Mutating a minibinder against a Bradyrhizobium HWE histidine kinase domain

The target was an HWE histidine kinase domain-containing protein from an unclassified Bradyrhizobium.

Target sequence: MVSAKELRLHIENAKLRELLAQAGMDAAEQKVMEGLQRLLLEELHHRIKNVLATVTAIASQSLRNADSVEHGRAAIEHRLLALGRVHDLLLKTYWTSATLESIVRTAIDPFRQRRAVHC

Starting minibinder: SEAEEIIERAEEVKEEIEEDFEEVIDKFSEVIDMSKNPENVEQLEELKSAAEETRDAAVEILDIIIEFNKKSL

The two are predicted to dock like this:
């Protein structure tokens, strides 16, 4: 899990290294920038997982207690699936094909498990 | 009253999501502005867009939940 302080320190480091890169240290700056991108990805990944878990829990409670089936149940389910696909696409950008396949499988399974278990 | 609890939780979570994702999106924008490599910028913009889509979808779901439960009151 990446803290906001850790990310801020990396941004400050990148700014200082930009000055050094003007003196011919481009390789070091590139590595710092790659590190910042990795930290932002990890932070985004964590926040998306938290959103999926929290929104799924509230939606499950609401749908279980609701008397109305107006238009919202299907829309909620479709949007939860869309959230899962956004998560899968994010992981695809930064993982090998084998790793990506495993992560996609994992993302789908939590939705099926949560639907069956929580009341 | 249970509908009221769900509405209150959904409103709180919606606010938290908007704040959390605004912070992350701003950080992506800062790093994009600092980057001199077009390929890095493209990747960072894709991640920023994914964050925006996630925020929007989550907020929309919570708004639907809030609407449902308000009609039960």
């Amino acid at each position: 899990m990446v803290s906001a302080k850790e990310l801020r320190l990396h941004i400050e480091n990148a700014k200082l290294r930009e000055l050094l890169a003007q003196a011919g240290m481009d390789a070091a700056e590139q590595k710092v920038m790659e590190g910042l991108q990795r930290l932002l990805l990890e932070e985004l990944h964590h926040r998306i997982k938290n959103v999926l878990a929290t929104v799924t829990a509230i939606a499950s409670q609401s749908l279980r207690n609701a008397d109305s089936v107006e238009h919202g149940r299907a829309a909620i389910e479709h949007r939860l699936l869309a959230l899962g696909r956004v998560h899968d696409l994010l992981l695809k950008t930064y993982w090998t094909s084998a790793t990506l396949e495993s992560i996609v499988r994992t993302a789908i399974d939590p939705f099926r498990q949560r639907r069956a278990v929580h009341c | 009253s249970e509908a009221e609890e769900i509405i209150e939780r959904a409103e709180e979570v919606k606010e938290e999501i908007e704040e959390d994702f605004e912070e992350v999106i701003d950080k992506f924008s800062e790093v994009i502005d600092m980057s001199k490599n077009p390929e890095n910028v493209e990747q960072l913009e894709e991640l920023k867009s994914a964050a925006e889509e996630t925020r929007d979808a989550a907020v929309e779901i919570l708004d639907i939940i809030i609407e449902f439960n308000k009609k039960s009151l």

All structures and outcomes here were computed predictions, with no experiment behind them.

Our first template, meaning the best design so far, was the starting sequence, and we began with K27S and E60W. Binder K27 lay against target L40 and formed a salt bridge with target E43, while binder E60 paired with target R79. The double mutant underperformed badly in silico, and no reliable binding pose emerged. Lost charge pairs or the bulk of tryptophan could have been responsible.

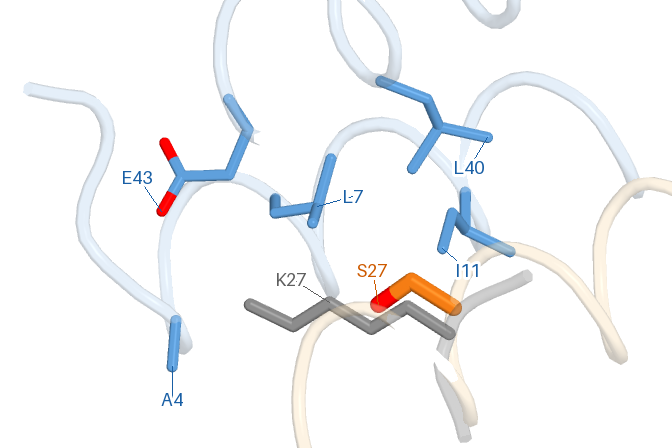
K27S near target L40 and E43, with the old side chain in gray, the new one in orange and target residues in blue. Each close-up shows one of several predicted models, with close polar atoms joined by dashes; the text goes by what most predictions agree on, which may be fewer bonds.

The second trial was V24I, in the binder's first helix, where valine rested against target E43 and R47. It outperformed the template and took its place. Isoleucine kept the same neighbors, although binder D20 lost its salt bridge to target R47. The extra carbon may have fitted better against the nonpolar stems of those charged side chains.

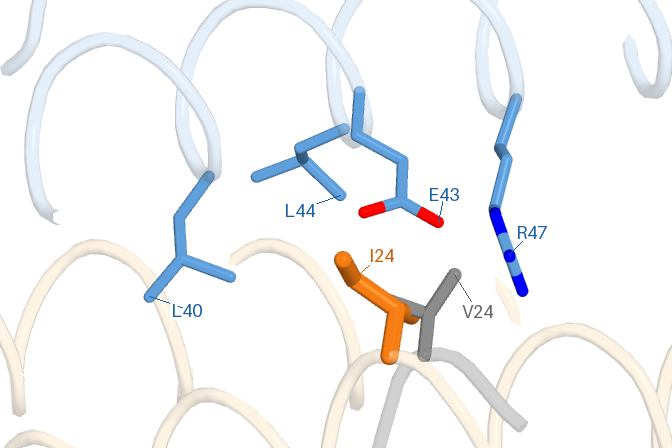
V24I among target L40, E43, L44 and R47.

Next came L47M and A58I, in the second helix. Binder L47 contacted target L41, and binder A58 only grazed target V51 and V55. This pair underperformed. Methionine met target Q37 instead, and the new isoleucine pressed on target V51, while binder I61 and L62 lost contact with target V55 and I58, respectively. Perhaps the larger residue at 58 propped the helices apart, though methionine could also have contributed.

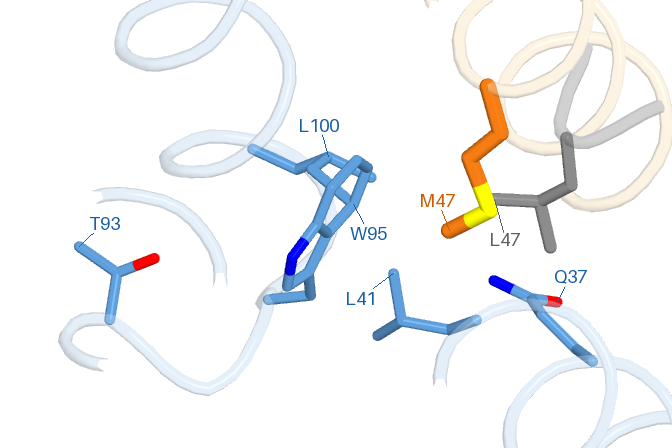
L47M with target Q37, L41 and T93.

Trial four brought A51F to the binder's second helix, where alanine sat against target L44. The result fell far below the template, with no dependable pose. A space that suited a methyl group probably had no room for an aromatic ring.

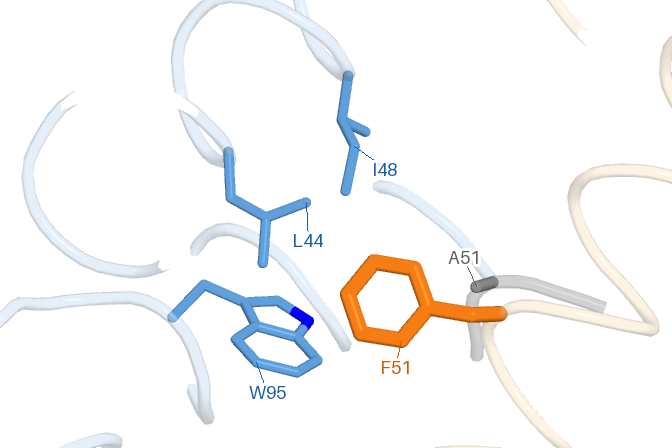
A51F beside target L44, I48 and W95.

D20E and E23Q both concerned target R47, which shared a backbone hydrogen bond with binder D20 and a salt bridge with binder E23. Performance was essentially unchanged, so the template stayed. Glutamate at 20 preserved the hydrogen bond, whereas glutamine at 23 hardly reached the arginine. That salt bridge seemed dispensable, at least in this combination.

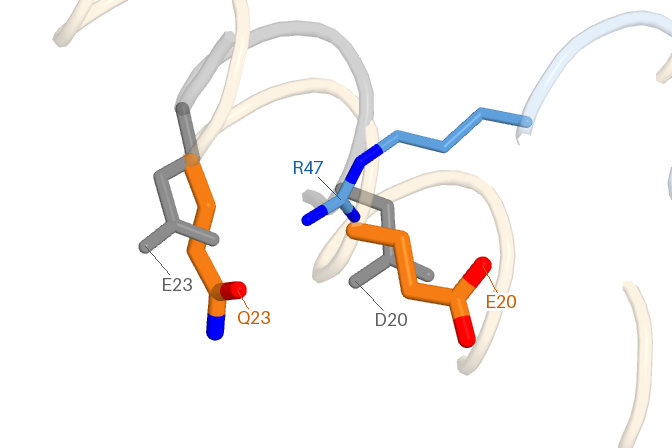
D20E and E23Q around target R47.

In trial six we had L44Q and A58S. Binder L44 leaned on target Q37, and binder A58 skimmed target V51 and V55. The variant matched the template and was set aside. Glutamine still met target Q37, which binder V31 now reached too, and serine made only faint contacts. Its tolerance fitted the idea that small size mattered at 58.

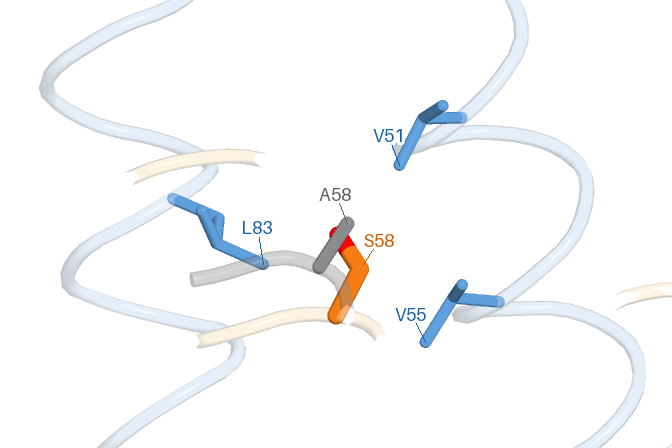
A58S near target V51, V55 and L83.

Then came A10M and I24K. Binder A10 had marginal contact with target I58, and binder I24 lay along target E43 and R47. Together they underperformed by a wide margin, and the complex could not be modelled with confidence. Lysine may have put an unwelcome positive charge beside target R47, or methionine may have crowded the site.

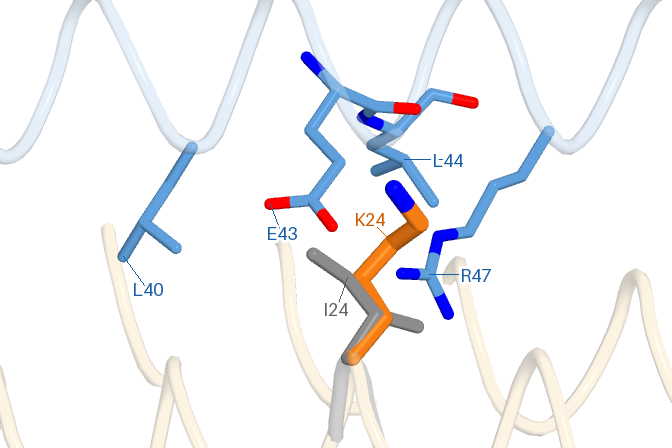
I24K overlaid on the template's pose, with target L40, E43, L44 and R47.

The eighth trial, N69E, replaced a residue near the binder's C terminus that hydrogen bonded to target S62. It came out level with the template and was not kept. Glutamate also made that bond, plausibly because either side chain could accept a hydrogen bond from serine.

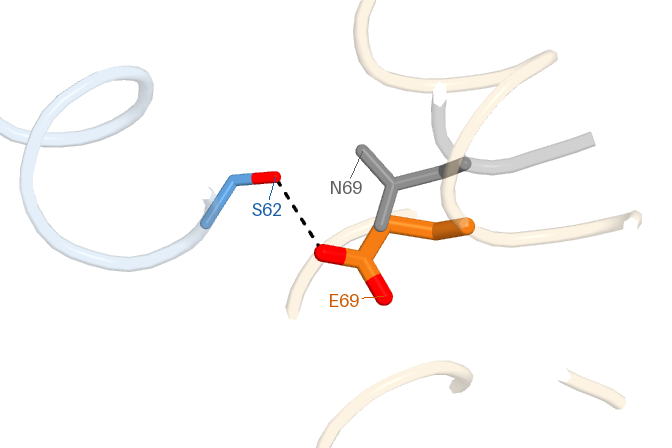
N69E next to target S62.

With I64E, an acid replaced a binder isoleucine that rested on target R79. Again there was no real difference. Glutamate kept the contact and added a salt bridge to that arginine. Elsewhere, binder L47 gained target Y94 and binder L62 lost target I58. The new charge pair may merely have repaid the cost of taking glutamate out of water.

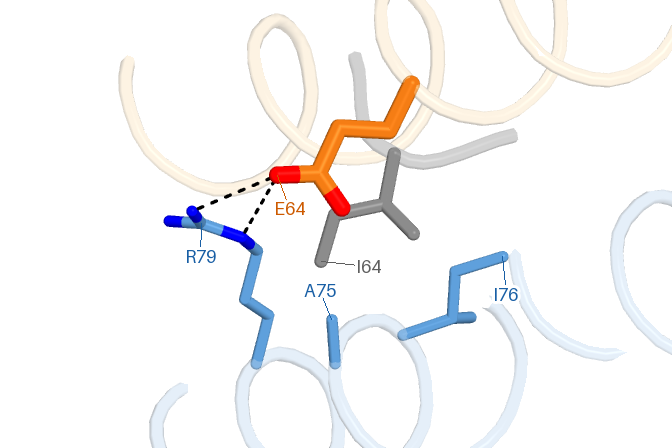
I64E with target A75, I76 and R79.

Trial ten combined E53K and I65P. Binder E53 just brushed target V86, while binder I65 nestled against target I58 and A59. The design underperformed severely, leaving no trustworthy pose. Proline was the natural suspect, since it disrupts helical hydrogen bonding and here replaced a hydrophobic contact, but the charge reversal was never tested separately.

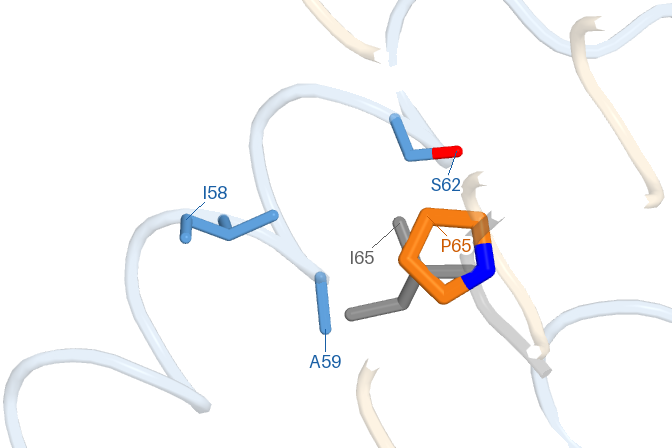
I65P by target I58, A59 and S62.

V31L and L47I followed. Binder V31 touched target L36 and L40, and binder L47 touched target L41. The outcome was a tie, and the template stood. Leucine at 31 extended to target M33 and Q37, and isoleucine at 47 to target L90 and Y94. Binder Q43 also reached target Y94, but binder I64 left target R79. Broader contact evidently did not guarantee a better design.

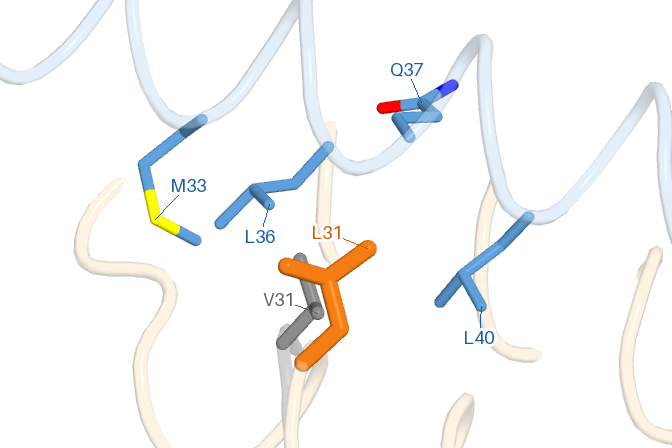
V31L among target M33, L36, Q37 and L40.

The twelfth trial changed the binder's phenylalanines through F28Y and F68E. Binder F28 lay over target L40 and L44, and binder F68 over target A66 and G72. This design outperformed the template, and both mutations were carried forward. Tyrosine retained the leucine contacts and hydrogen bonded to the backbone of target L40 and L41. Glutamate only skirted target S68 and H71, while binder E2 lost its hydrogen bond to target N65 and binder I64 left target R79. The gain might have come from the hydroxyl, from a more polar helix end, or from both.

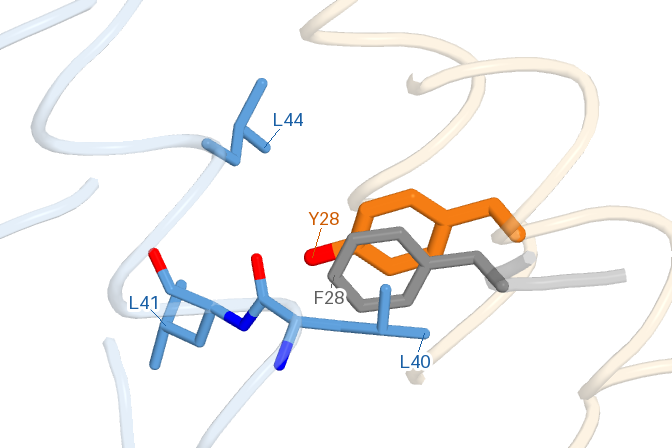
F28Y against target L40, L41 and L44.

Next was R9V, early in the first helix, where the binder's arginine lay against target I58. It underperformed and was dropped. Valine still touched target I58, and binder L47 picked up target Y94, so the contacts did not explain the decline. Valine's weaker preference for helices was one possibility.

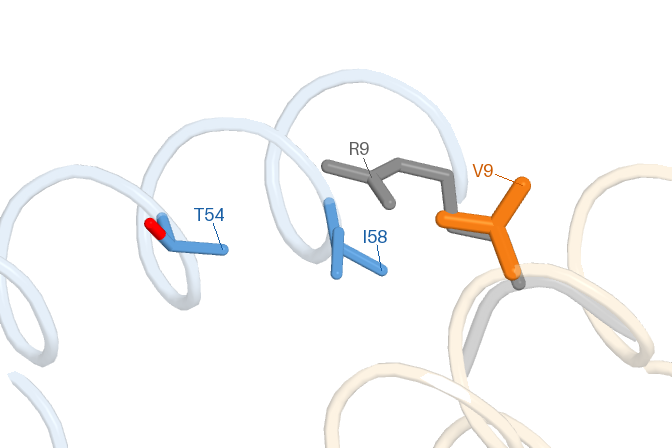
R9V near target T54 and I58.

In trial fourteen, E60G removed a binder side chain that both leaned on target R79 and formed a salt bridge with it. The variant held even with the template, which we retained. Glycine had almost no contact with the arginine, suggesting that the bridge contributed little. The collapse in the first trial therefore more likely involved tryptophan's bulk or K27S.

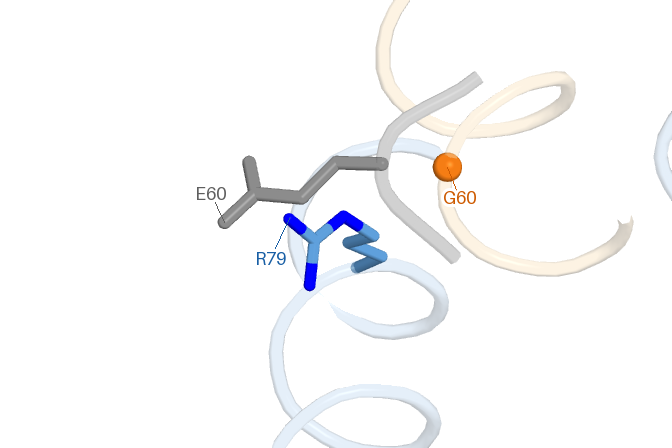
E60G opposite target R79.

Then we had M34E and L47H. Binder M34 scarcely met target L36, whereas binder L47 sat against target L41 and L44. The pair neither outperformed nor underperformed, and neither mutation was kept. Glutamate found no stable partner on the target, and histidine contacted target L41 and L90. Its ring apparently could stand in for leucine, exchanging one neighbor for another.

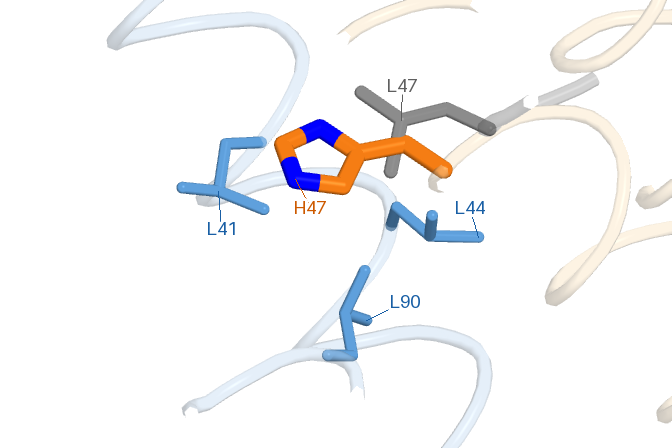
L47H with target L41, L44 and L90.

Trial sixteen, S35N, fell in the binder's loop, where serine lightly touched target M33. It left performance about where it was. Asparagine made fuller contact with target M33 and binder L47 reached target Y94, but binder N40 lost target Q37. These small exchanges may have cancelled out.

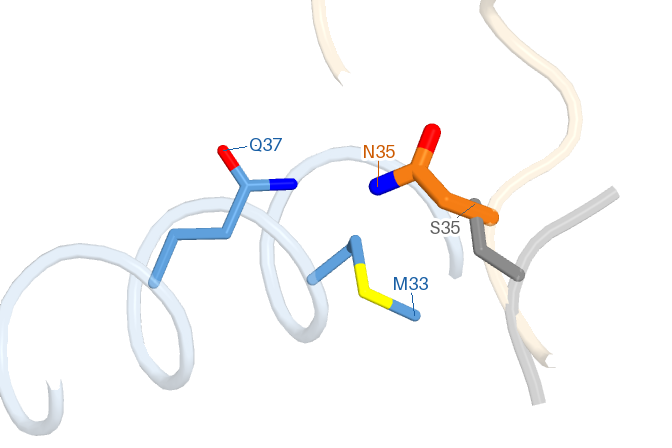
S35N near target M33 and Q37.

The seventeenth trial paired V31L with L47H. In the template, binder V31 touched target L40, and binder L47 touched target L41 and L44. The combination outperformed the template and replaced it. Leucine at 31 spanned target Q37, L40 and L41, while histidine lay against target L41 and L90 and hydrogen bonded to the latter's backbone. The pose shifted, bringing binder I24, K27 and Q43 onto target I48, L44 and Y94, respectively. Binder D20 and F21 let go of target R47, and binder I24 left target E43. Each mutation had earlier been part of a tie with a different partner, so they may have cooperated to reseat the binder, although V31L had previously been tried on an older template.

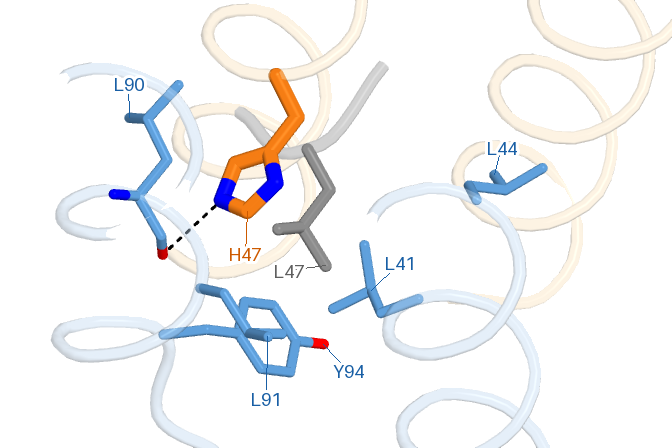
L47H among target L41, L44, L90, L91 and Y94.

That design was the best overall. Carrying V24I, F28Y, V31L, L47H and F68E, it far outperformed the starting sequence in silico and had a confidently predicted interface.

Final sequence: SEAEEIIERAEEVKEEIEEDFEEIIDKYSELIDMSKNPENVEQLEEHKSAAEETRDAAVEILDIIIEENKKSL

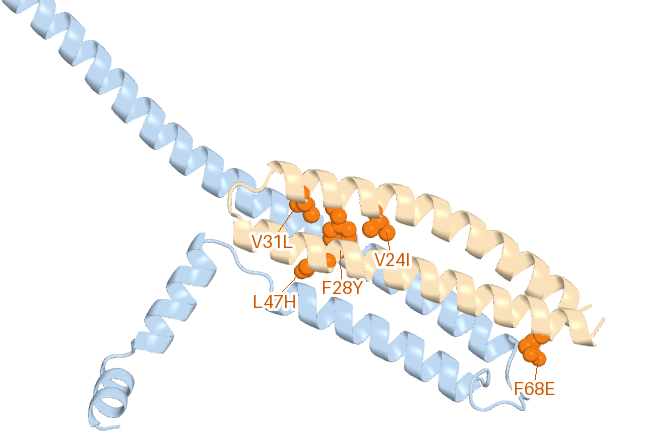
The final complex, with the target in pale blue, the binder in pale orange and the side chains that differ from the start as orange spheres.

So what did this target want? The predictions favored a long hydrophobic face shared by both binder helices. At one end, binder F21, I24, Y28 and L31 covered the target's L40, L41, L44, I48 and V51. Isoleucine at 24 was the only improvement isolated by a single mutation. Tyrosine at 28 arrived with glutamate at 68, and its backbone hydrogen bonds were absent from the final pose, so its ring was the lasting contact. Leucine at 31 was favored together with histidine at 47, which offered both a ring and a hydrogen bond to target L90. Further along, nonpolar binder residues V13, I17, I61, L62 and I65 covered target V51, V55, I58 and A59, although none was tested alone.

The predictions also favored keeping alanine at binder position 51 and arginine over valine at 9, and, less certainly, a small residue at 58. Salt bridges to target R47 and R79 seemed optional, and adding one brought no gain. The clearest thing to avoid was an aromatic ring at binder position 51. Proline at 65, lysine at 24 and tryptophan at 60 also deserved caution, though each was seen only alongside another mutation.